The target is a putative pterin-4-alpha-carbinolamine dehydratase from Actinomycetota.

Target sequence: MAWHEEGSALVQDYEFGDFAGAIRFVNEVARLAEAKGHHPDILIHGWNKVRLTLSTHTSGTVTDLDRGLAADIDDL

Starting antibody Fv, numbered sequentially along each chain: VH: EVKLLESGGGLVQPGGSLKLSCAASGFNLKRNPLNWVRQAPGKGLEWIGEISPLEEGTNYTPSLKDKFIISRDNAKNTLYLQMIKVRSEDTALYYCVRDRIIGNQIDSWGQGTLVTVSA VL: QAVVTQESALTTSPGETVTLTCRSSTGTLNNVHDANWVQEKPDHLFTGLIGGSGTRQPGVPARFSGSLIGDKAALTITGAQTEDEAIYFCALWYEGKWVFGGGTKLTVL

Modelled complex:
Amino acid sequence: MAWHEEGSALVQDYEFGDFAGAIRFVNEVARLAEAKGHHPDILIHGWNKVRLTLSTHTSGTVTDLDRGLAADIDDL
Amino acid sequence: EVKLLESGGGLVQPGGSLKLSCAASGFNLKRNPLNWVRQAPGKGLEWIGEISPLEEGTNYTPSLKDKFIISRDNAKNTLYLQMIKVRSEDTALYYCVRDRIIGNQIDSWGQGTLVTVSA
Amino acid sequence: QAVVTQESALTTSPGETVTLTCRSSTGTLNNVHDANWVQEKPDHLFTGLIGGSGTRQPGVPARFSGSLIGDKAALTITGAQTEDEAIYFCALWYEGKWVFGGGTKLTVL
Repeated sequence: MAWHEEGSALVQDYEFGDFAGAIRFVNEVARLAEAKGHHPDILIHGWNKVRLTLSTHTSGTVTDLDRGLAADIDDL
Repeated sequence: EVKLLESGGGLVQPGGSLKLSCAASGFNLKRNPLNWVRQAPGKGLEWIGEISPLEEGTNYTPSLKDKFIISRDNAKNTLYLQMIKVRSEDTALYYCVRDRIIGNQIDSWGQGTLVTVSA
Repeated sequence: QAVVTQESALTTSPGETVTLTCRSSTGTLNNVHDANWVQEKPDHLFTGLIGGSGTRQPGVPARFSGSLIGDKAALTITGAQTEDEAIYFCALWYEGKWVFGGGTKLTVL
């Protein structure tokens, strides 16, 4: 699955084998977000699913920060 | 290009110690879980353990927990396996293995380093 | 403690379709996410074939595919080749650990 734009955000959905796998992924996303100083909305749902939403609130649009974080996440 | 290169294998006497290395290139060691796997002659694959990218913790196959210590040096981008009080059944090829968190995929294998435990 | 079970050996012929299976003692596999497939060729050459998402790794021929069949993971080789003679391991990531099956020795006559 690729990132897609929903309004002023980049969105990606993920599915894992179990809850522990979803948490493992979320913890790595958090590490990347802290290092970059740019933080997604993170939703864990359905016990093994994660939705990430990347946006830049101050600009109201998708920015290079959003795209940069998305690229880093894709390497996980 | 992701590459994993094991080294440090060789002949060792029972009761000895040996430290194996895995030089990683093409990725940052802290980005992905890294694993040690071994294969004894004529046997299948046995997972020894992993080192976590985030928690810096290690997990081991329970029966092997007291025999091995997994560590890493992030500055050298190198993974280690310390073997303690080796026995003849520890004779095996030892592999460094990377997995990807997205897709839950074992994606890279080293060529292995041979450890032979012989009196 | 999880146990991963595979057929010990299978025989096929060039051009035939063969399916290898992988079962977990810990429960039903819900999607291909749970299983990886690894090939061992002579001189202990290990190559990842299929990731947990069913994705073929780079350089893996299209004849290899991963799927779920009932409560098992399956590796299907559509149109087997003589070079596919190898040992195939299933690996599951379960509770923070990789668990390998005993391997299936595939003979291609």

Every structure and outcome here is computed rather than measured, with each effect judged by a score for the predicted interface.

The first trial changes VH Glu50 to Asp and VH Leu54 to Gly, and predicted binding is about the same. The shorter Asp50 gives up a salt bridge with target Arg24. Leu54 packs against target Arg31 and makes a backbone hydrogen bond to target Glu28, whereas Gly54 only grazes that arginine. The contacts do not explain why these losses cost so little. The starting design remains the best design so far.

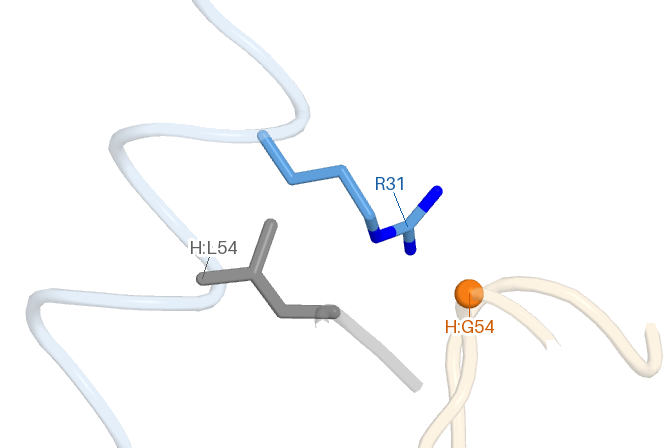
VH Leu54 to Gly beside target Arg31, with the old binder laid onto the new pose; close-ups show old side chains in gray, new ones in orange and target residues in blue. Each close-up shows one of several predicted models, with close polar atoms joined by dashes; only those that persist from model to model count as bonds in the text.

Trial 2 takes VH Leu54 to Arg and VH Ile102 to Ser. The variant is far inferior by the score, and its position on the target becomes uncertain. Ile102 lies against target Tyr14, Phe25, Asp74 and Leu76, a largely hydrophobic patch that a small, polar serine would cover poorly. Arg54 could also be repelled by target Arg31. Either might be responsible, and neither is kept.

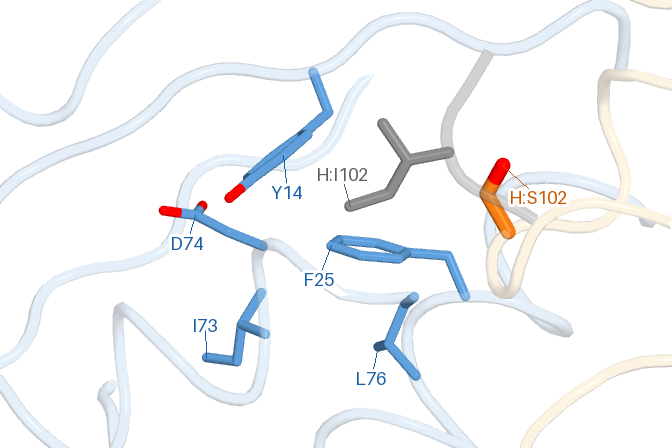
VH Ile102 to Ser, laid onto the earlier pose, with target Tyr14, Phe25, Asp74 and Leu76.

With VH Arg100 to Asp and VL His33 to Tyr, the antibody is predicted to bind much worse and has no reliable placement. Arg100 hydrogen bonds to the backbone of target Asp74, Asp75 and Leu76, at the acidic end of the chain. Aspartate cannot donate such bonds and brings a like charge. His33 only brushes target Glu15, Phe16 and Gly17, so losing the arginine is the likelier cause. Both mutations are discarded.

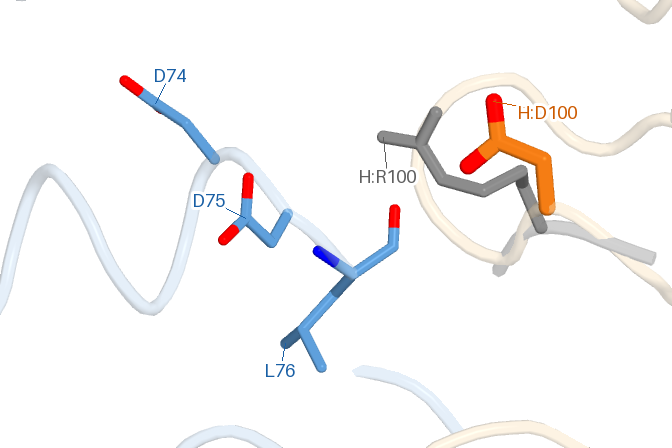
VH Arg100 to Asp, laid onto the earlier pose, with target Asp74, Asp75 and Leu76.

Trial 4 pairs VH Arg100 to Met with VH Ile101 to Asp, and is also far inferior by the score, with no dependable pose. Methionine keeps much of arginine's length but none of its side-chain hydrogen bond donors. Ile101 packs among target Arg24, Phe25, Glu28 and Leu76, where aspartate would probably bury a charge close to another acid. The starting design stays.

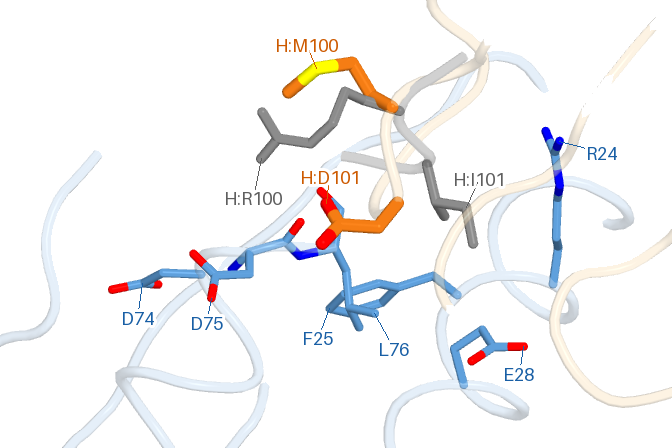
VH Arg100 to Met and Ile101 to Asp, laid onto the earlier pose, with target Arg24, Phe25, Glu28 and Asp74 to Leu76.

Next come VH Leu54 to Asn and VL Val32 to Lys, which together are predicted to bind better. Asn54 loses the leucine's contacts with target Glu28 and Arg31, and VL position 32 has no consistent contact before or after. The contacts therefore offer no explanation, and the credit cannot be divided. Both mutations enter the best design so far.

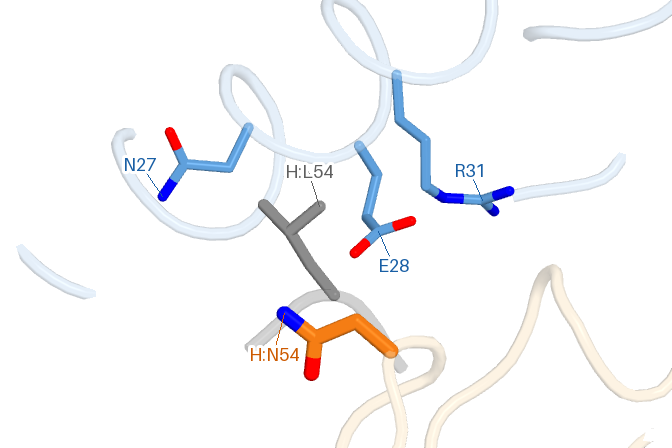
VH Leu54 to Asn near target Asn27, Glu28 and Arg31.

Trial 6 changes only VL Trp93 to Tyr, and the result is superior by the score. Tryptophan packs against target Arg24, while tyrosine packs against both Arg24 and Gly21. A glycine leaves a helix surface open, and the smaller ring may settle there more closely. The gain comes despite lost hydrogen bonds from VH Lys30 to target Arg31 and from VH Asn32 to target Asp75. Tyr93 is carried forward.

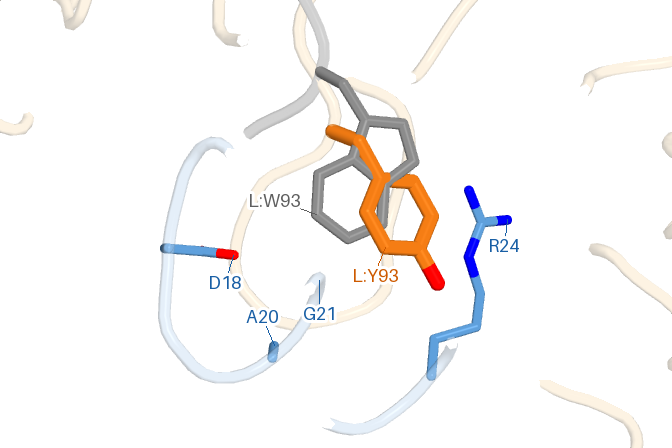
VL Trp93 to Tyr with target Asp18, Ala20, Gly21 and Arg24.

Changing VH Asn54 to Asp and VL Tyr93 to Leu gives a design predicted to bind worse. Asn54 by now packs against target Arg31, and Asp54 does likewise. Leu93, however, leaves target Gly21 and hardly reaches Arg24, which suggests that a flat ring matters here. New contacts elsewhere, including a salt bridge from VL Lys32 to target Glu15, do not compensate, and the pair is dropped.

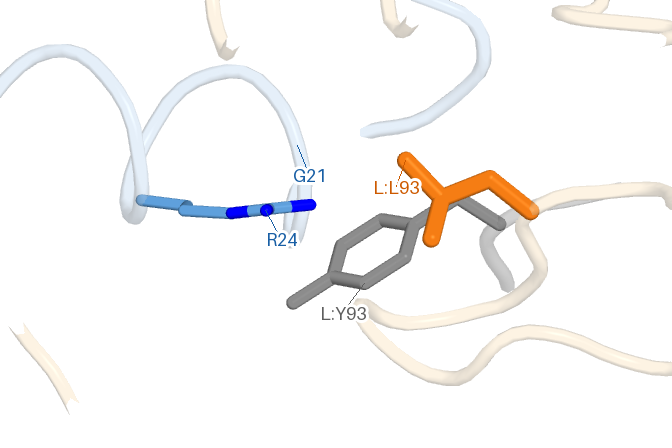
VL Tyr93 to Leu with target Gly21 and Arg24.

In trial 8, VH Arg31 to Asn and VH Asn104 to Leu make the design inferior by the score. VH Arg31 forms salt bridges with target Asp72 and Asp75 and packs against target Leu32. The short, neutral asparagine keeps only glancing contacts. Leu104 finds new packing on target Phe16, but this apparently cannot offset the lost charge pairing. Neither is adopted.

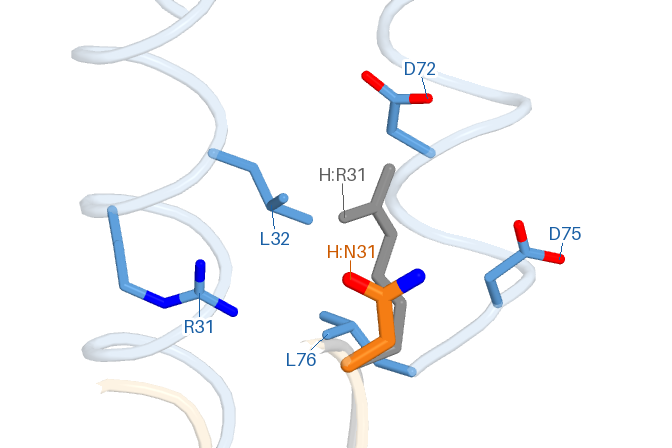
VH Arg31 to Asn with target Arg31, Leu32, Asp72, Asp75 and Leu76.

Trial 9 combines VH Pro33 to Glu with VH Glu50 to Asn. Predicted binding is much worse, and the pose is unresolved. Asn50 cannot make the salt bridge with target Arg24, but the first trial lost that bridge without evident harm. Suspicion thus falls partly on Pro33, which has little contact with Arg24 but may hold its loop in shape. The best design so far is unchanged.

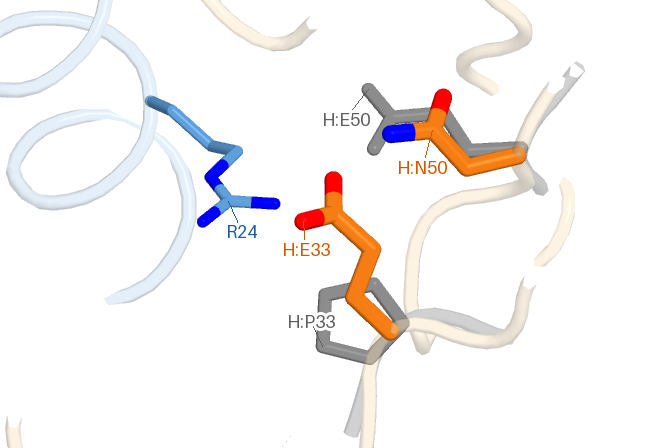
VH Pro33 to Glu and Glu50 to Asn, laid onto the earlier pose, with target Arg24.

VH Arg100 to His, made alone in trial 10, is far inferior by the score and leaves no trustworthy pose. In the best design so far, Arg100 hydrogen bonds to the backbone of target Leu76. Histidine is shorter and mostly uncharged, so it probably can neither reach as far nor complement the nearby acids. This trial isolates the importance of Arg100, which is retained.

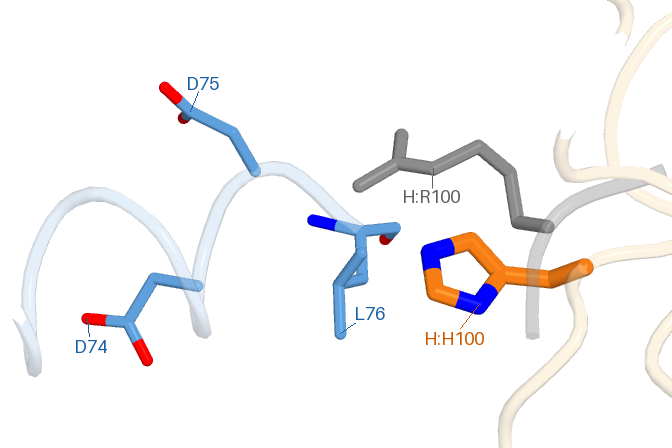
VH Arg100 to His with target Asp74, Asp75 and Leu76.

Trial 11 changes VH Ile101 to Val and VH Ile102 to Arg, and the antibody is predicted to bind better. Ile101 here packs against target Phe25 and Glu28, and valine adds Arg24 and Leu76. Arg102 loses the isoleucine's contact with target Met1 but keeps Tyr14, Phe25, Asp74 and Leu76, and it hydrogen bonds to the backbone of the last two. Its long hydrocarbon stem plausibly replaces the isoleucine while its charged tip suits the acidic chain end. VH Arg31 also gains packing on target Leu76. Both mutations are kept, their separate effects unknown.

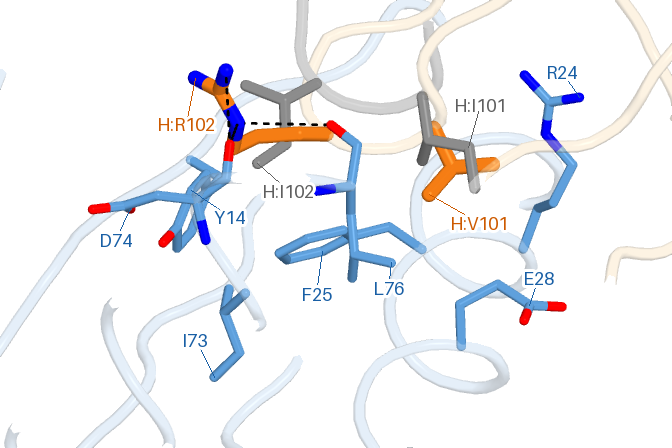
VH Ile101 to Val and Ile102 to Arg with target Tyr14, Arg24, Phe25, Glu28, Asp74 and Leu76.

Trial 12 makes VH Arg31 to Asn on its own, and the design is predicted to bind much worse. The salt bridges to target Asp72 and Asp75 vanish, and packing on target Leu32 and Leu76 fades. The damage spreads, as VH Asn54 leaves target Arg31 and VH Arg102 loses its hydrogen bond to target Leu76. VH Arg31 seems to steady its neighbors too, and it stays.

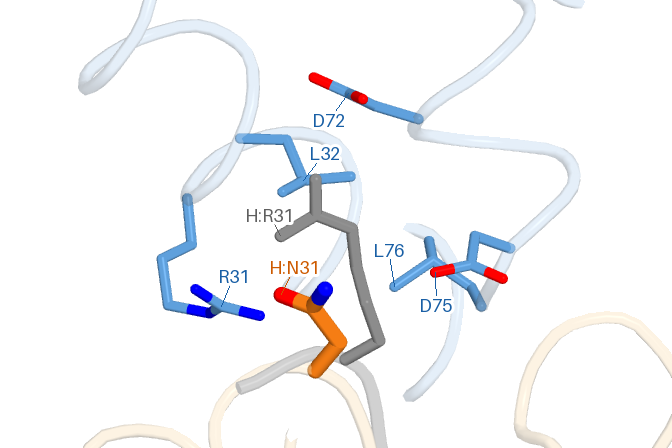
VH Arg31 to Asn with target Arg31, Leu32, Asp72, Asp75 and Leu76.

The pair VH Arg31 to Leu and VL His33 to Glu proves far inferior by the score, without a credible pose. Leucine might preserve some packing, but it cannot pair with target Asp72 or Asp75. His33 now rests against target Glu15, Phe16 and Gly17, where a glutamate would risk repulsion from Glu15. Both mutations may contribute, and both are set aside.

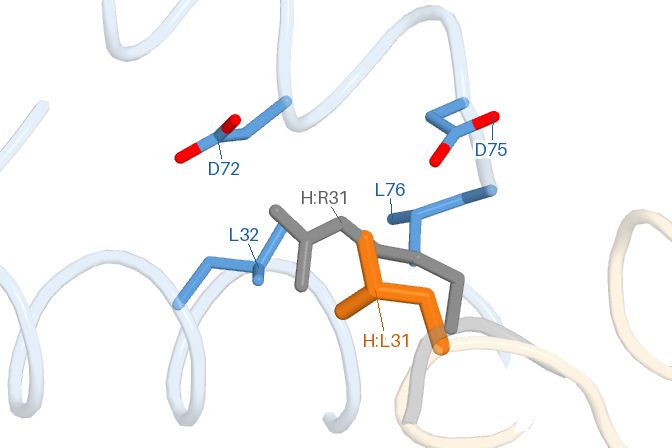
VH Arg31 to Leu, laid onto the earlier pose, with target Leu32, Asp72, Asp75 and Leu76.

Trial 14 replaces two prolines, VH Pro33 to Val and VH Pro53 to Ser, and predicted binding is far worse. Val33 packs against target Gly17 and Asp18 instead of skimming Arg24. Ser53 trades packing on target Glu28 for hydrogen bonds to Asp18 and Gly21. Meanwhile, VH Arg31 loses target Leu32, Asp75 and Leu76. The antibody appears to have shifted, so the new hydrogen bonds come at the expense of an anchor. The prolines remain.

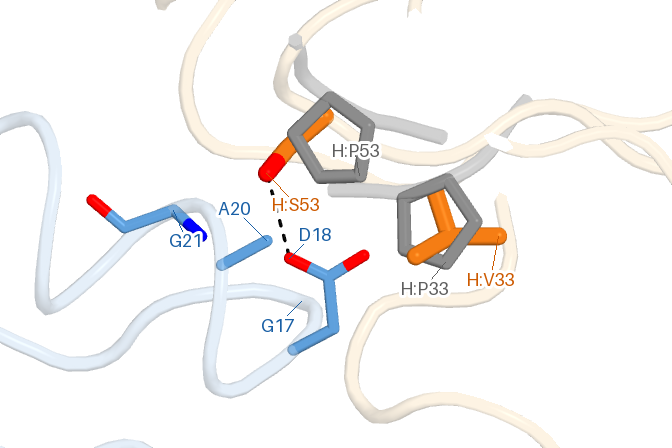
VH Pro33 to Val and Pro53 to Ser, with the old binder laid onto the new pose, near target Gly17, Asp18, Ala20 and Gly21.

With VH Asn54 to Asp and VL Gly96 to Ala, the design is superior by the score. Asp54 keeps its packing on target Arg31 and adds a salt bridge to it, while VH Arg102 gains contact with target Met1. Ala96, like the glycine, only brushes target Ala20. The new charge pair is the likelier cause, though it is not isolated. Asp54 formed no such bridge in trial 7, where the accompanying Leu93 may explain the loss. Both mutations join the best design so far.

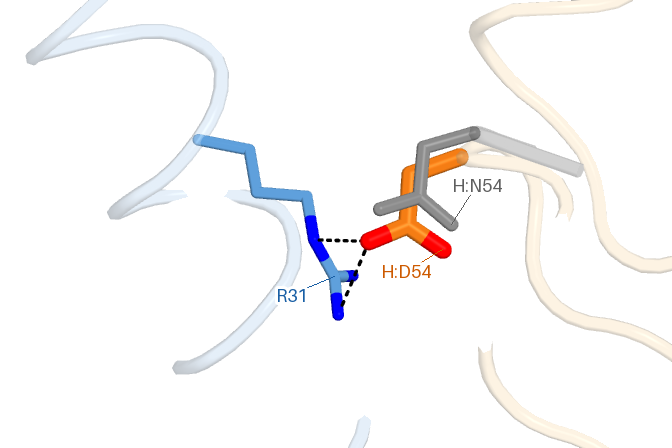
VH Asn54 to Asp beside target Arg31.

Trial 16 changes VH Pro33 to Val and VL Ser53 to Gly. This variant is predicted to bind much worse and cannot be placed with confidence. Pro33 scarcely meets target Arg24, and VL Ser53 has no lasting contact, so direct interactions do not explain the drop. Added loop flexibility is a possibility. Neither mutation is kept.

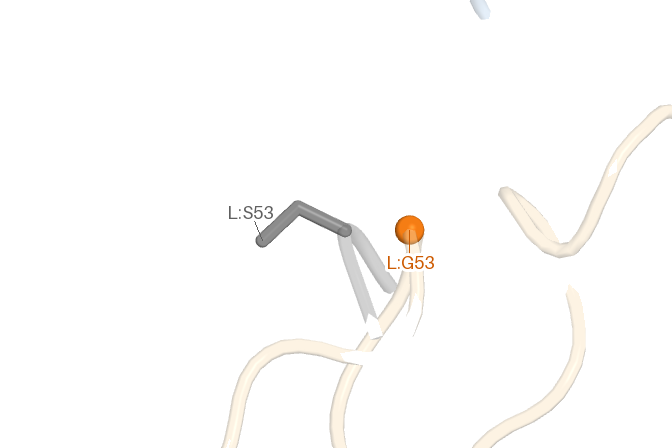
VL Ser53 to Gly, laid onto the earlier pose, with no target residue close enough to draw.

In trial 17, VH Asp99 to Glu and VH Arg100 to His give a design far inferior by the score, again with an uncertain pose. Asp99 forms a salt bridge with target Arg24, which a longer glutamate might disturb. Arg100 hydrogen bonds to the backbone of target Asp74 and Leu76. Since His100 alone was so damaging earlier, little can be concluded about Glu99. Both are rejected.

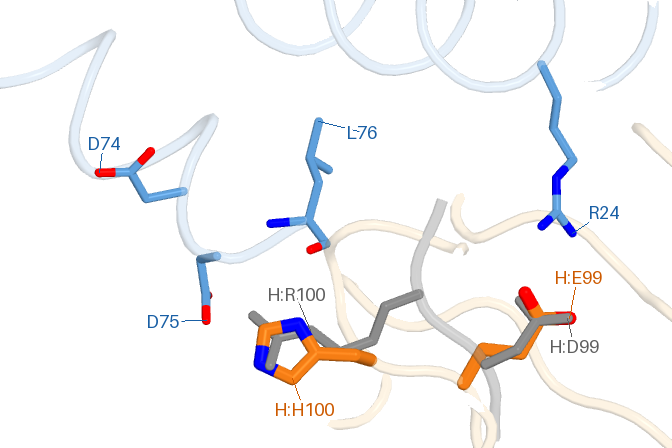
VH Asp99 to Glu and Arg100 to His, laid onto the earlier pose, with target Arg24, Asp74, Asp75 and Leu76.

The best design overall comes from trial 15. It carries VH Asp54, Val101 and Arg102 and VL Lys32, Tyr93 and Ala96, has a confidently modelled interface, and is predicted to bind far better than the start.

Final design: VH: EVKLLESGGGLVQPGGSLKLSCAASGFNLKRNPLNWVRQAPGKGLEWIGEISPDEEGTNYTPSLKDKFIISRDNAKNTLYLQMIKVRSEDTALYYCVRDRVRGNQIDSWGQGTLVTVSA VL: QAVVTQESALTTSPGETVTLTCRSSTGTLNNKHDANWVQEKPDHLFTGLIGGSGTRQPGVPARFSGSLIGDKAALTITGAQTEDEAIYFCALYYEAKWVFGGGTKLTVL

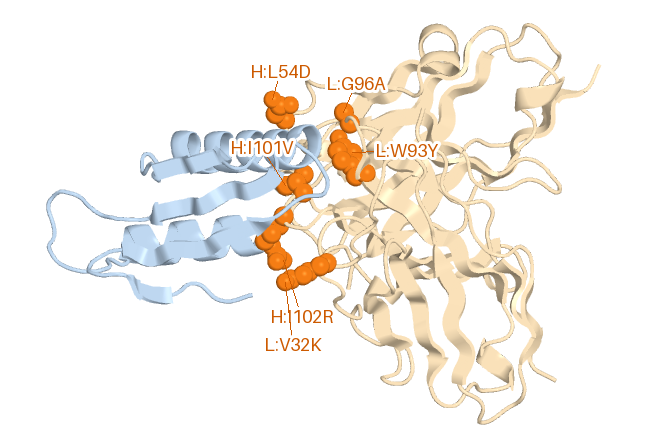
The whole final complex, with the target in pale blue, the binder in pale orange and side chains that differ from the start as orange spheres.

The predictions favor long, positive side chains facing the target's acidic chain end. VH Arg31 pairs with target Asp72 and Asp75, while VH Arg100 and Arg102 hydrogen bond to the backbone of target Asp74 and Leu76. The evidence is firmest for VH Arg31 and Arg100, where single replacements are very costly. The patch around target Phe25 appears to want a compact hydrophobic residue at VH 101 and a side chain with a substantial nonpolar portion at VH 102.

The target's arginines are met by acids: VH Asp99 and the seemingly less critical Glu50 at Arg24, and VH Asp54 at Arg31. An aromatic ring at VL 93, preferably tyrosine, covers target Gly21 and Arg24, and VL His33 meets target Glu15 and Phe16.

The predictions argue against shortening or neutralizing VH Arg31 or Arg100. More tentatively, since these mutations were made only in pairs, they discourage an acid at VH 101 or VL 33, serine at VH 102, arginine at VH 54, leucine at VL 93, and replacing the prolines at VH 33 and 53.